User: The target is an acylphosphatase-like domain-containing protein from Bacteroidota: MTTCSMITFHRATYDDGFGFACMQAAYKLGICGRMDYSPFQGVTILAEGEEDNLSAFIDWIIQHAGYINHFSNQQLNRQPFNYKEFDIYRHTA

The starting nanobody, numbered sequentially along its chain: QVQLQESGGGLVQAGGSLRLSCAASGSDFSTYNMGWYRQAPGKEREFVAGITTTGIINYADSVKGRFTISRDNDTVYLQMNSLKPEDTAVYYCAAERPFTPENTERYLYWGQGTQVTVSS

Computed backbone of the complex, before any changes:
Amino acid sequence: MTTCSMITFHRATYDDGFGFACMQAAYKLGICGRMDYSPFQGVTILAEGEEDNLSAFIDWIIQHAGYINHFSNQQLNRQPFNYKEFDIYRHTA
Amino acid sequence: QVQLQESGGGLVQAGGSLRLSCAASGSDFSTYNMGWYRQAPGKEREFVAGITTTGIINYADSVKGRFTISRDNDTVYLQMNSLKPEDTAVYYCAAERPFTPENTERYLYWGQGTQVTVSS
């Protein structure tokens, strides 16, 4: 069964390749979704996949994000978004 | 439609202070993240300060400790202290709807800008 989560946090650094590494981790775990970030809101990830794999992906984020603030993981009780891949969306500015 | 209008810019000597205001209309502004960007001639527009709908505040490193962002109903403010010539720029108010599962839009709404000039 596909599980959906919204993961949010602030990082001091976001130009250090974390986004690309996160995308590779998602791919290896069969996680689809998107990462968005902006100076206002920080990092937001919408992620979906099998429950155990999604849990592993979240653990990977915590282990590899370095120092982060305001971490939140909200499991969404909804139908899948049906993302076909994991993409990164940059804020404008 | 969200409309943003900046005020409070002007000419000030280095070490001085200015307070920018941004009046918002056309929507319930409490539901938007708000902030300030600036653009000096020949440079790209850069983030200065932001405040989220939940009160989380973030500053660019170059202004930390000198600038303070706040908000009040339909208005967002930027208190600028200890101003330096390198702070000279057009300052833009900006707004965005929070990213949520229901709203994945990444569009920023912009004001028209207010000039801040810091002389030495």

Advisor: Every structure and binding effect here comes from computation rather than measurement.

User: The first mutant is N33Q/T52L. The binder's Asn33, in CDR1, packs on target Phe40 and hydrogen-bonds to Gln41, while Thr52 in CDR2 grazes both. Does it bind better?

Advisor: No, it is predicted to bind worse, and no reliable pose emerges. Both side chains grow, so crowding near target Phe40 and Gln41 is plausible. The starting design remains the parent.

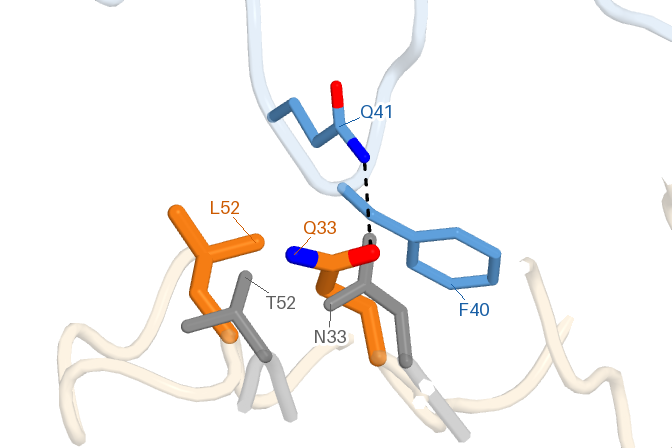
N33Q/T52L beside target Phe40 and Gln41, with old side chains gray, new ones orange and target residues blue. In every panel, a dashed line is a polar contact in that particular model; some don't hold up in repeat predictions, and the text doesn't count them.

User: What's the verdict on G50M/T52F? Like Thr52, the binder's Gly50 sits in CDR2 and just brushes target Phe40.

Advisor: Unfavorable: much weaker predicted binding, again without a trustworthy pose. These small residues may leave room that the target's ring needs.

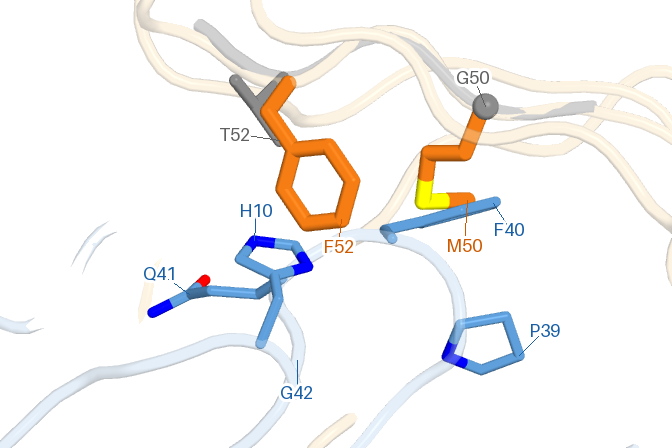
G50M/T52F laid onto the parent's pose, near target Pro39, Phe40 and Gln41.

User: Does F99L/P101T improve or worsen binding? In CDR3, Phe99 lies against target Arg34, Asp36, Thr44 and Leu46, and its backbone hydrogen-bonds to Gln41. Pro101 rests on target Met6, Leu46, Leu76 and Phe81.

Advisor: It worsens predicted binding greatly, and the pose is uncertain. Threonine puts a hydroxyl on a greasy patch and may loosen the loop, though the leucine could contribute too.

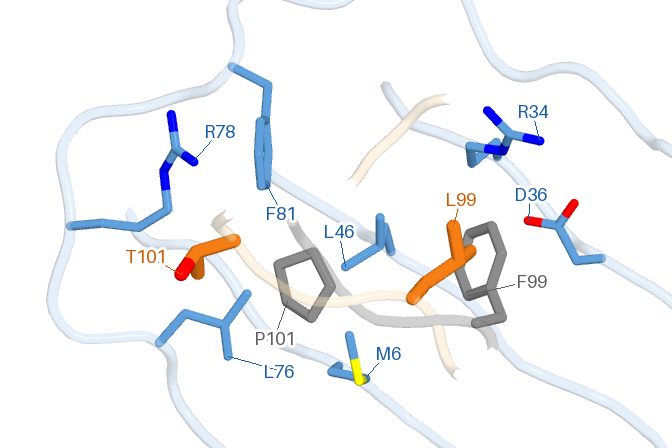
F99L/P101T with target Met6, Arg34, Asp36, Leu46, Leu76 and Phe81.

User: Rank F29V/R106N against the parent. Phe29 in CDR1 has no steady target contact. Arg106 in CDR3 forms a salt bridge with target Asp36, hydrogen-bonds to the backbone of target Tyr37 and packs on His91.

Advisor: The mutant appears stronger and becomes the parent. Val29 stays off the target, and Asn106 keeps only His91. Elsewhere contacts shift, with binder Tyr37 and Glu96 settling on target Pro39 and Ala94 on Phe40. The salt bridge seems dispensable, but the gain can't be assigned to either swap.

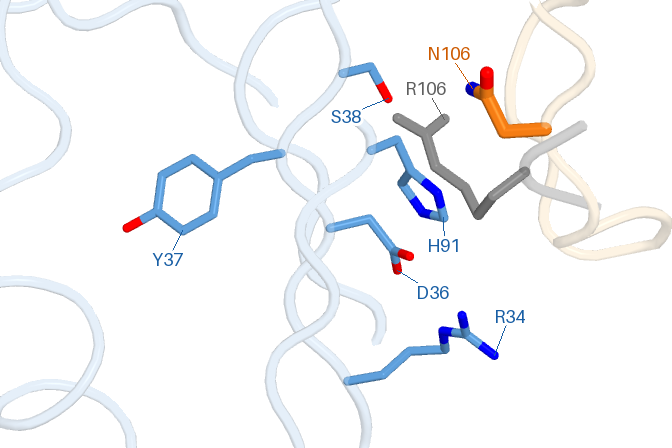
R106N near target Asp36, Tyr37 and His91.

User: Does the binder do better with N106F, replacing the asparagine that touches target His91?

Advisor: Yes, predicted binding is better, and this is the new parent. Phe106 packs on target Ser38 and Pro39 as well as His91. A broad, flat ring suits proline and histidine neighbors, which probably explains the gain from this lone swap.

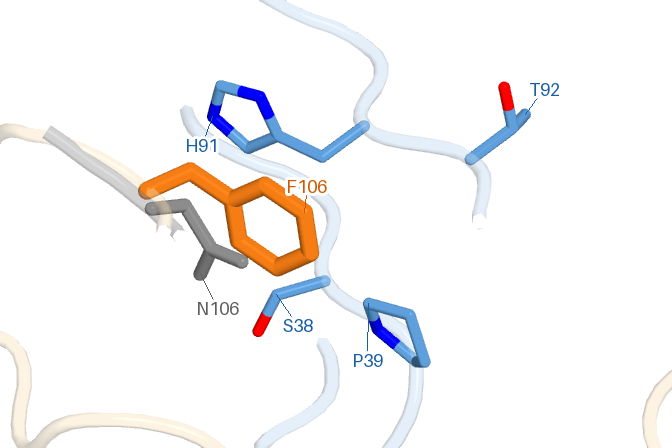
N106F with target Ser38, Pro39 and His91.

User: What's the verdict on P101L? The binder's proline sits on target Met6, Leu46, Leu76 and Phe81.

Advisor: Unfavorable: binding is computed to be far weaker. Leu101 keeps all but Phe81, while binder Glu96 loses its hydrogen bond to the backbone of target Phe40 and Phe106 leaves Pro39. Being hydrophobic seems insufficient here; proline's ring probably holds CDR3 in shape.

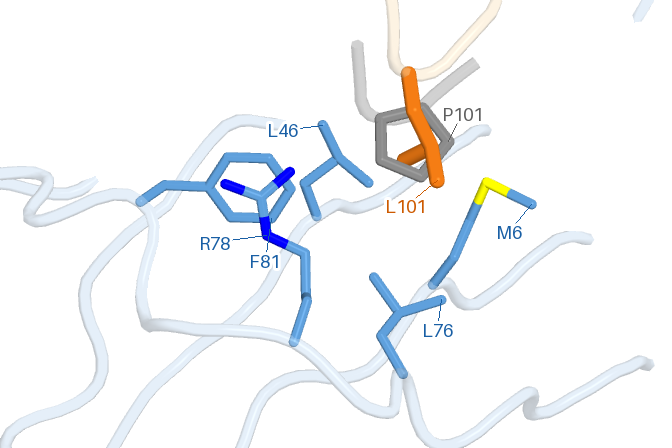
P101L among target Met6, Leu46, Leu76 and Phe81.

User: Does N33I/P101D help or hurt? It replaces that same proline, plus the asparagine hydrogen-bonded to target Gln41.

Advisor: It hurts badly in the prediction. Ile33 touches target Phe40 and Gln41 but cannot make the hydrogen bond, and Asp101 retains only Leu76 and Phe81. Binder Glu96 also loses its hold on the target backbone. A charge likely sits poorly on the greasy patch, though both swaps may cost something.

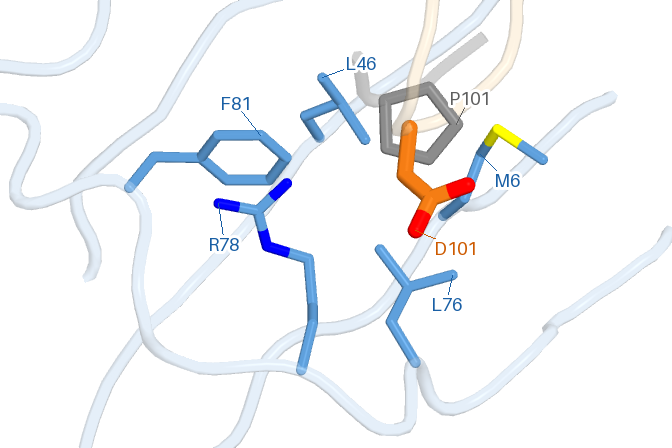
P101D facing target Met6, Leu46, Leu76 and Phe81.

User: Which binds more strongly, I56N/F106L or the parent? Ile56 in CDR2 packs on target His10 and His70, and Phe106 on Ser38, Pro39 and His91.

Advisor: The parent is predicted to. Asn56 gives up His10, and Leu106 gives up Pro39. CDR2 gains hydrogen bonds to target Asn69 and His70, but these apparently don't repay the lost packing.

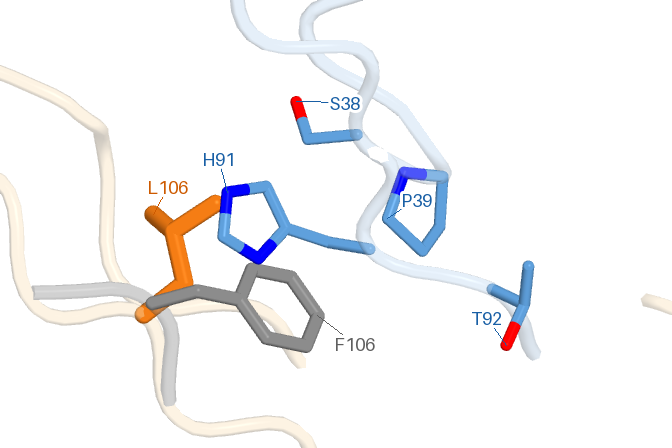
F106L beside target Ser38, Pro39 and His91.

User: Is binding better with G50V/T104Y? The binder's Gly50 skims target Phe40, and Thr104 in CDR3 packs on and hydrogen-bonds to Arg34.

Advisor: No, it is modelled as worse. Val50 packs on Phe40, while Tyr104 spreads over target Met6, Arg34, Thr44 and Leu46 and hydrogen-bonds to Asp36. However, binder Phe99 and Pro101 both lose Leu46. The tyrosine may displace its neighbors, or the valine may crowd Phe40.

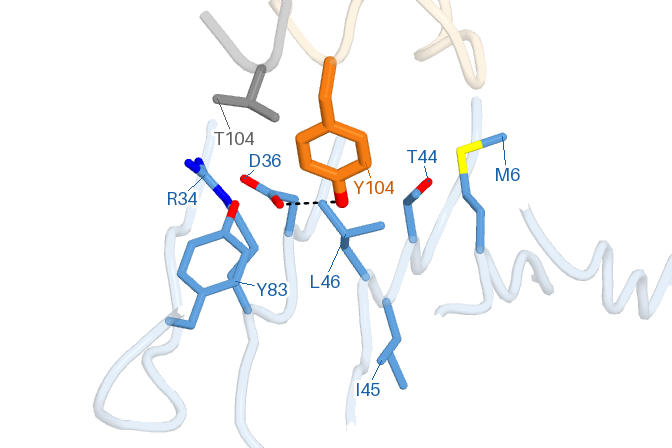
T104Y with target Met6, Arg34, Asp36, Thr44 and Leu46.

User: What's the verdict on E96D/E102I, both in CDR3? Glu96 packs on target Phe40 and hydrogen-bonds to the backbone of Phe40 and Gln41. Glu102 only grazes Arg78.

Advisor: Unfavorable: a large predicted loss. Ile102 still grazes Arg78, and Asp96 stays on Phe40 but loses the backbone bonds. Binder Asn33 loses its bond to Gln41 too. Aspartate is probably too short, although removing a negative charge near Arg78 may also matter.

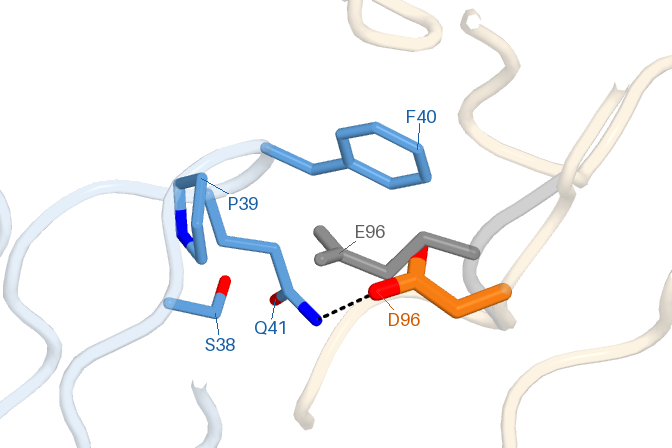
E96D beside target Phe40 and Gln41.

User: Does F99I/T104L improve or worsen things? The binder's Phe99 now lies on target Asp36, Thr44 and Leu46, and Thr104 hydrogen-bonds to Arg34.

Advisor: It improves predicted binding and becomes the parent. Ile99 keeps those partners and adds Arg34, while Leu104 lightly touches target Arg34, Leu46 and Tyr83. Binder Pro98 now meets Gln41, and Pro101 trades Leu46 for a backbone hydrogen bond to Arg78. The aliphatic pair may seat the loop better against the target's strands, but neither swap is tested alone.

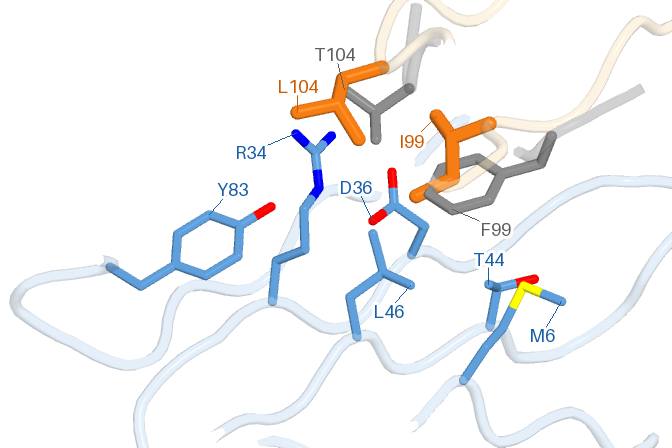
F99I/T104L against target Arg34, Asp36, Thr44, Leu46 and Tyr83.

User: Rank G35W/F106S against the parent. Gly35 in CDR1 is at the edge of contact with target Phe40, and Phe106 covers Ser38, Pro39 and His91.

Advisor: The parent is predicted to bind far more strongly, and the mutant has no dependable pose. Tryptophan may take the space Phe40 needs, while serine is too small to replace the ring at 106.

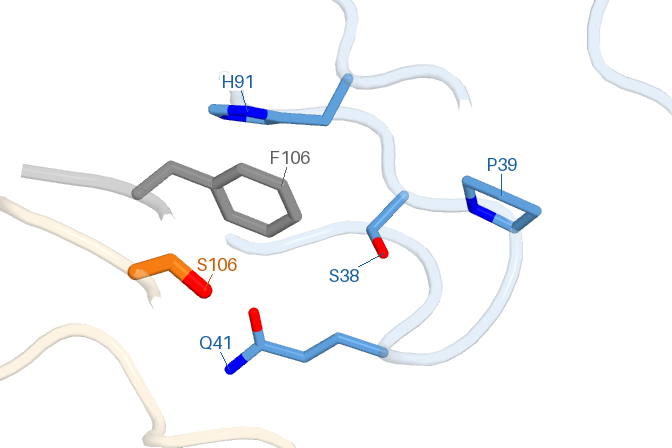
F106S near target Ser38, Pro39 and His91.

User: Does G35S/P101K bind better? It changes the same glycine, along with the proline now touching target Met6 and Leu76 and backbone-bonded to Arg78.

Advisor: No, far worse by prediction, with no credible pose. A flexible, charged lysine is a poor stand-in for proline. Since P101L alone does so badly, this says little about Ser35.

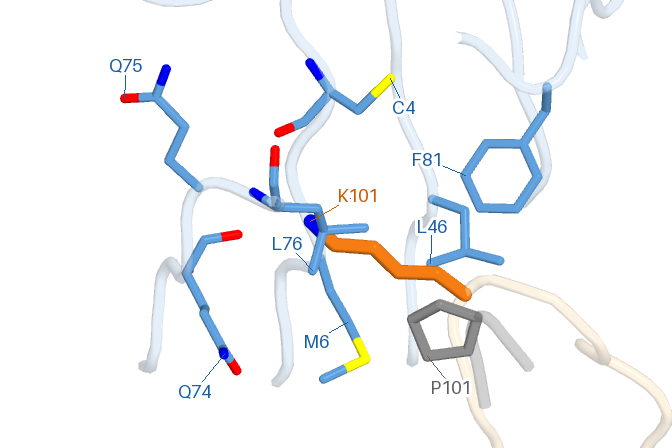
P101K laid onto the parent's pose, near target Met6, Leu46, Leu76 and Phe81.

User: What's the verdict on N33L/P98L? The binder's Asn33 touches target Phe40 and hydrogen-bonds to Gln41, and Pro98 in CDR3 packs on Gln41.

Advisor: Unfavorable: much weaker modelled binding. The leucines touch the same target residues, but the hydrogen bond from position 33 is gone. That loss, or a floppier CDR3 without Pro98, could be responsible.

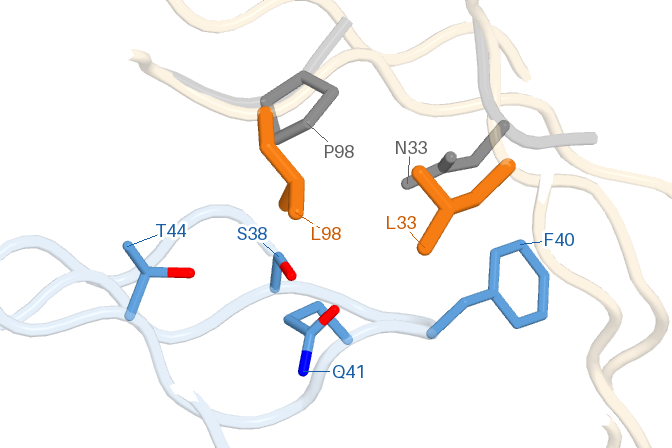
N33L/P98L around target Phe40 and Gln41.

User: Does I56R/F106L help or hurt? The binder's Ile56 now rests on target His70, and Phe106 on Ser38, Pro39 and His91.

Advisor: It is expected to hurt a great deal. Arg56 touches His10 and His70 and hydrogen-bonds to the backbone of Gln41, but binder Asn33 loses its own bond to Gln41. Leu106 keeps only His91. Both mutants carrying this leucine lose Pro39 at that position, suggesting it cannot cover what the ring does.

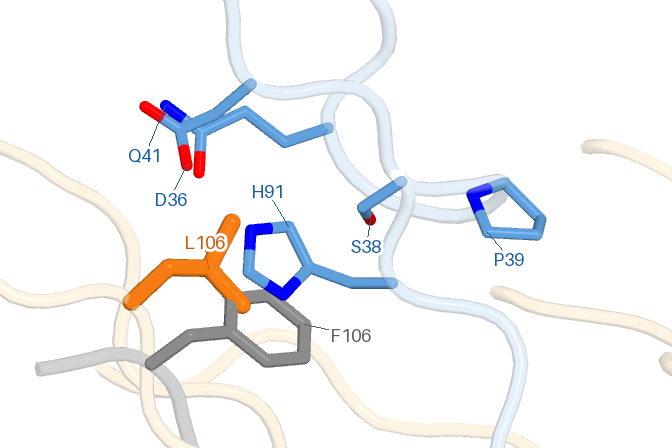
F106L with target Ser38, Pro39, Gln41 and His91.

User: Which is stronger, E96W or the parent? The binder's Glu96 packs along target Ser38, Pro39 and Phe40 and hydrogen-bonds to the backbone of Phe40 and Gln41.

Advisor: The parent, by a wide predicted margin. Trp96 keeps the packing but not the hydrogen bonds, and binder Asn33 and Pro98 lose their contacts. Together with the aspartate mutant, this suggests the target loop needs a hydrogen-bond acceptor with glutamate's reach.

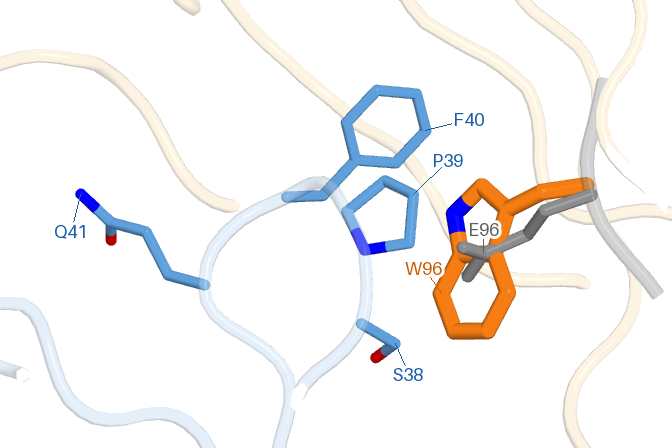
E96W against target Ser38, Pro39, Phe40 and Gln41.

User: Is binding better with M34I/F106T? Met34 in CDR1 makes only glancing contact with target Phe40, and Phe106 spans Ser38, Pro39 and His91.

Advisor: No, it is predicted to be far worse. Ile34 touches Phe40 just as lightly, while Thr106 holds only His91. The missing ring is the likelier cause, although an effect of Ile34 on the nanobody's own packing can't be excluded.

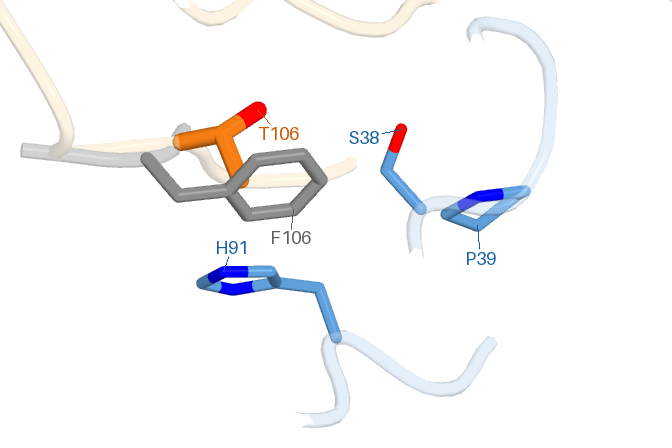
F106T beside target Ser38, Pro39 and His91.

User: Which design comes out best overall?

Advisor: The one carrying F29V/F99I/T104L/R106F relative to the start. It is predicted to bind far better than the starting nanobody, with a confidently modelled interface.

Its sequence is: QVQLQESGGGLVQAGGSLRLSCAASGSDVSTYNMGWYRQAPGKEREFVAGITTTGIINYADSVKGRFTISRDNDTVYLQMNSLKPEDTAVYYCAAERPITPENLEFYLYWGQGTQVTVSS

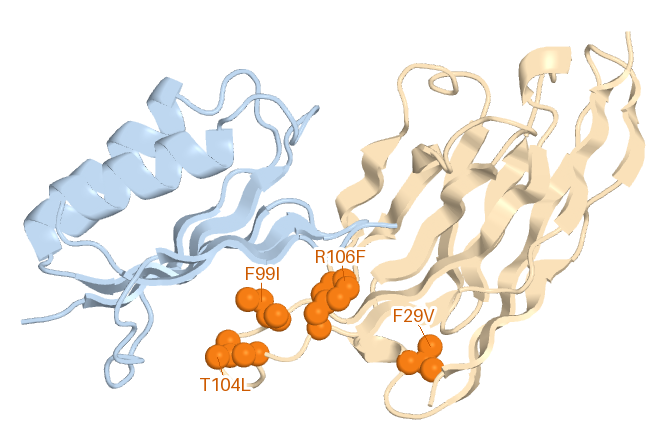
The final complex, with the target pale blue, the binder pale orange and side chains that differ from the start as orange spheres.

User: What does this target want from a binder?

Advisor: The predictions favor a close fit around the target's loop of Pro39, Phe40 and Gln41. Binder Glu96 hydrogen-bonds to its backbone and Asn33 to Gln41, while binder Tyr37, Phe47 and Ala94 pack around Phe40. An aromatic ring at binder position 106, covering target Ser38, Pro39 and His91, is preferred to the original salt bridge.

On the target's strands, they favor Ile99, paired with Leu104, against Arg34, Asp36, Thr44 and Leu46, and a rigid Pro101 on Met6 and Leu76. Binder Ile56 adds packing on target His70.

They disfavor replacing Pro101 or Glu96, even with a large hydrophobic residue. Less certainly, since those swaps come in pairs, they disfavor changing Asn33, shrinking Phe106, making position 56 polar, and adding bulk at binder positions 35, 50 and 52 near target Phe40. New contacts tend not to pay when they displace existing ones.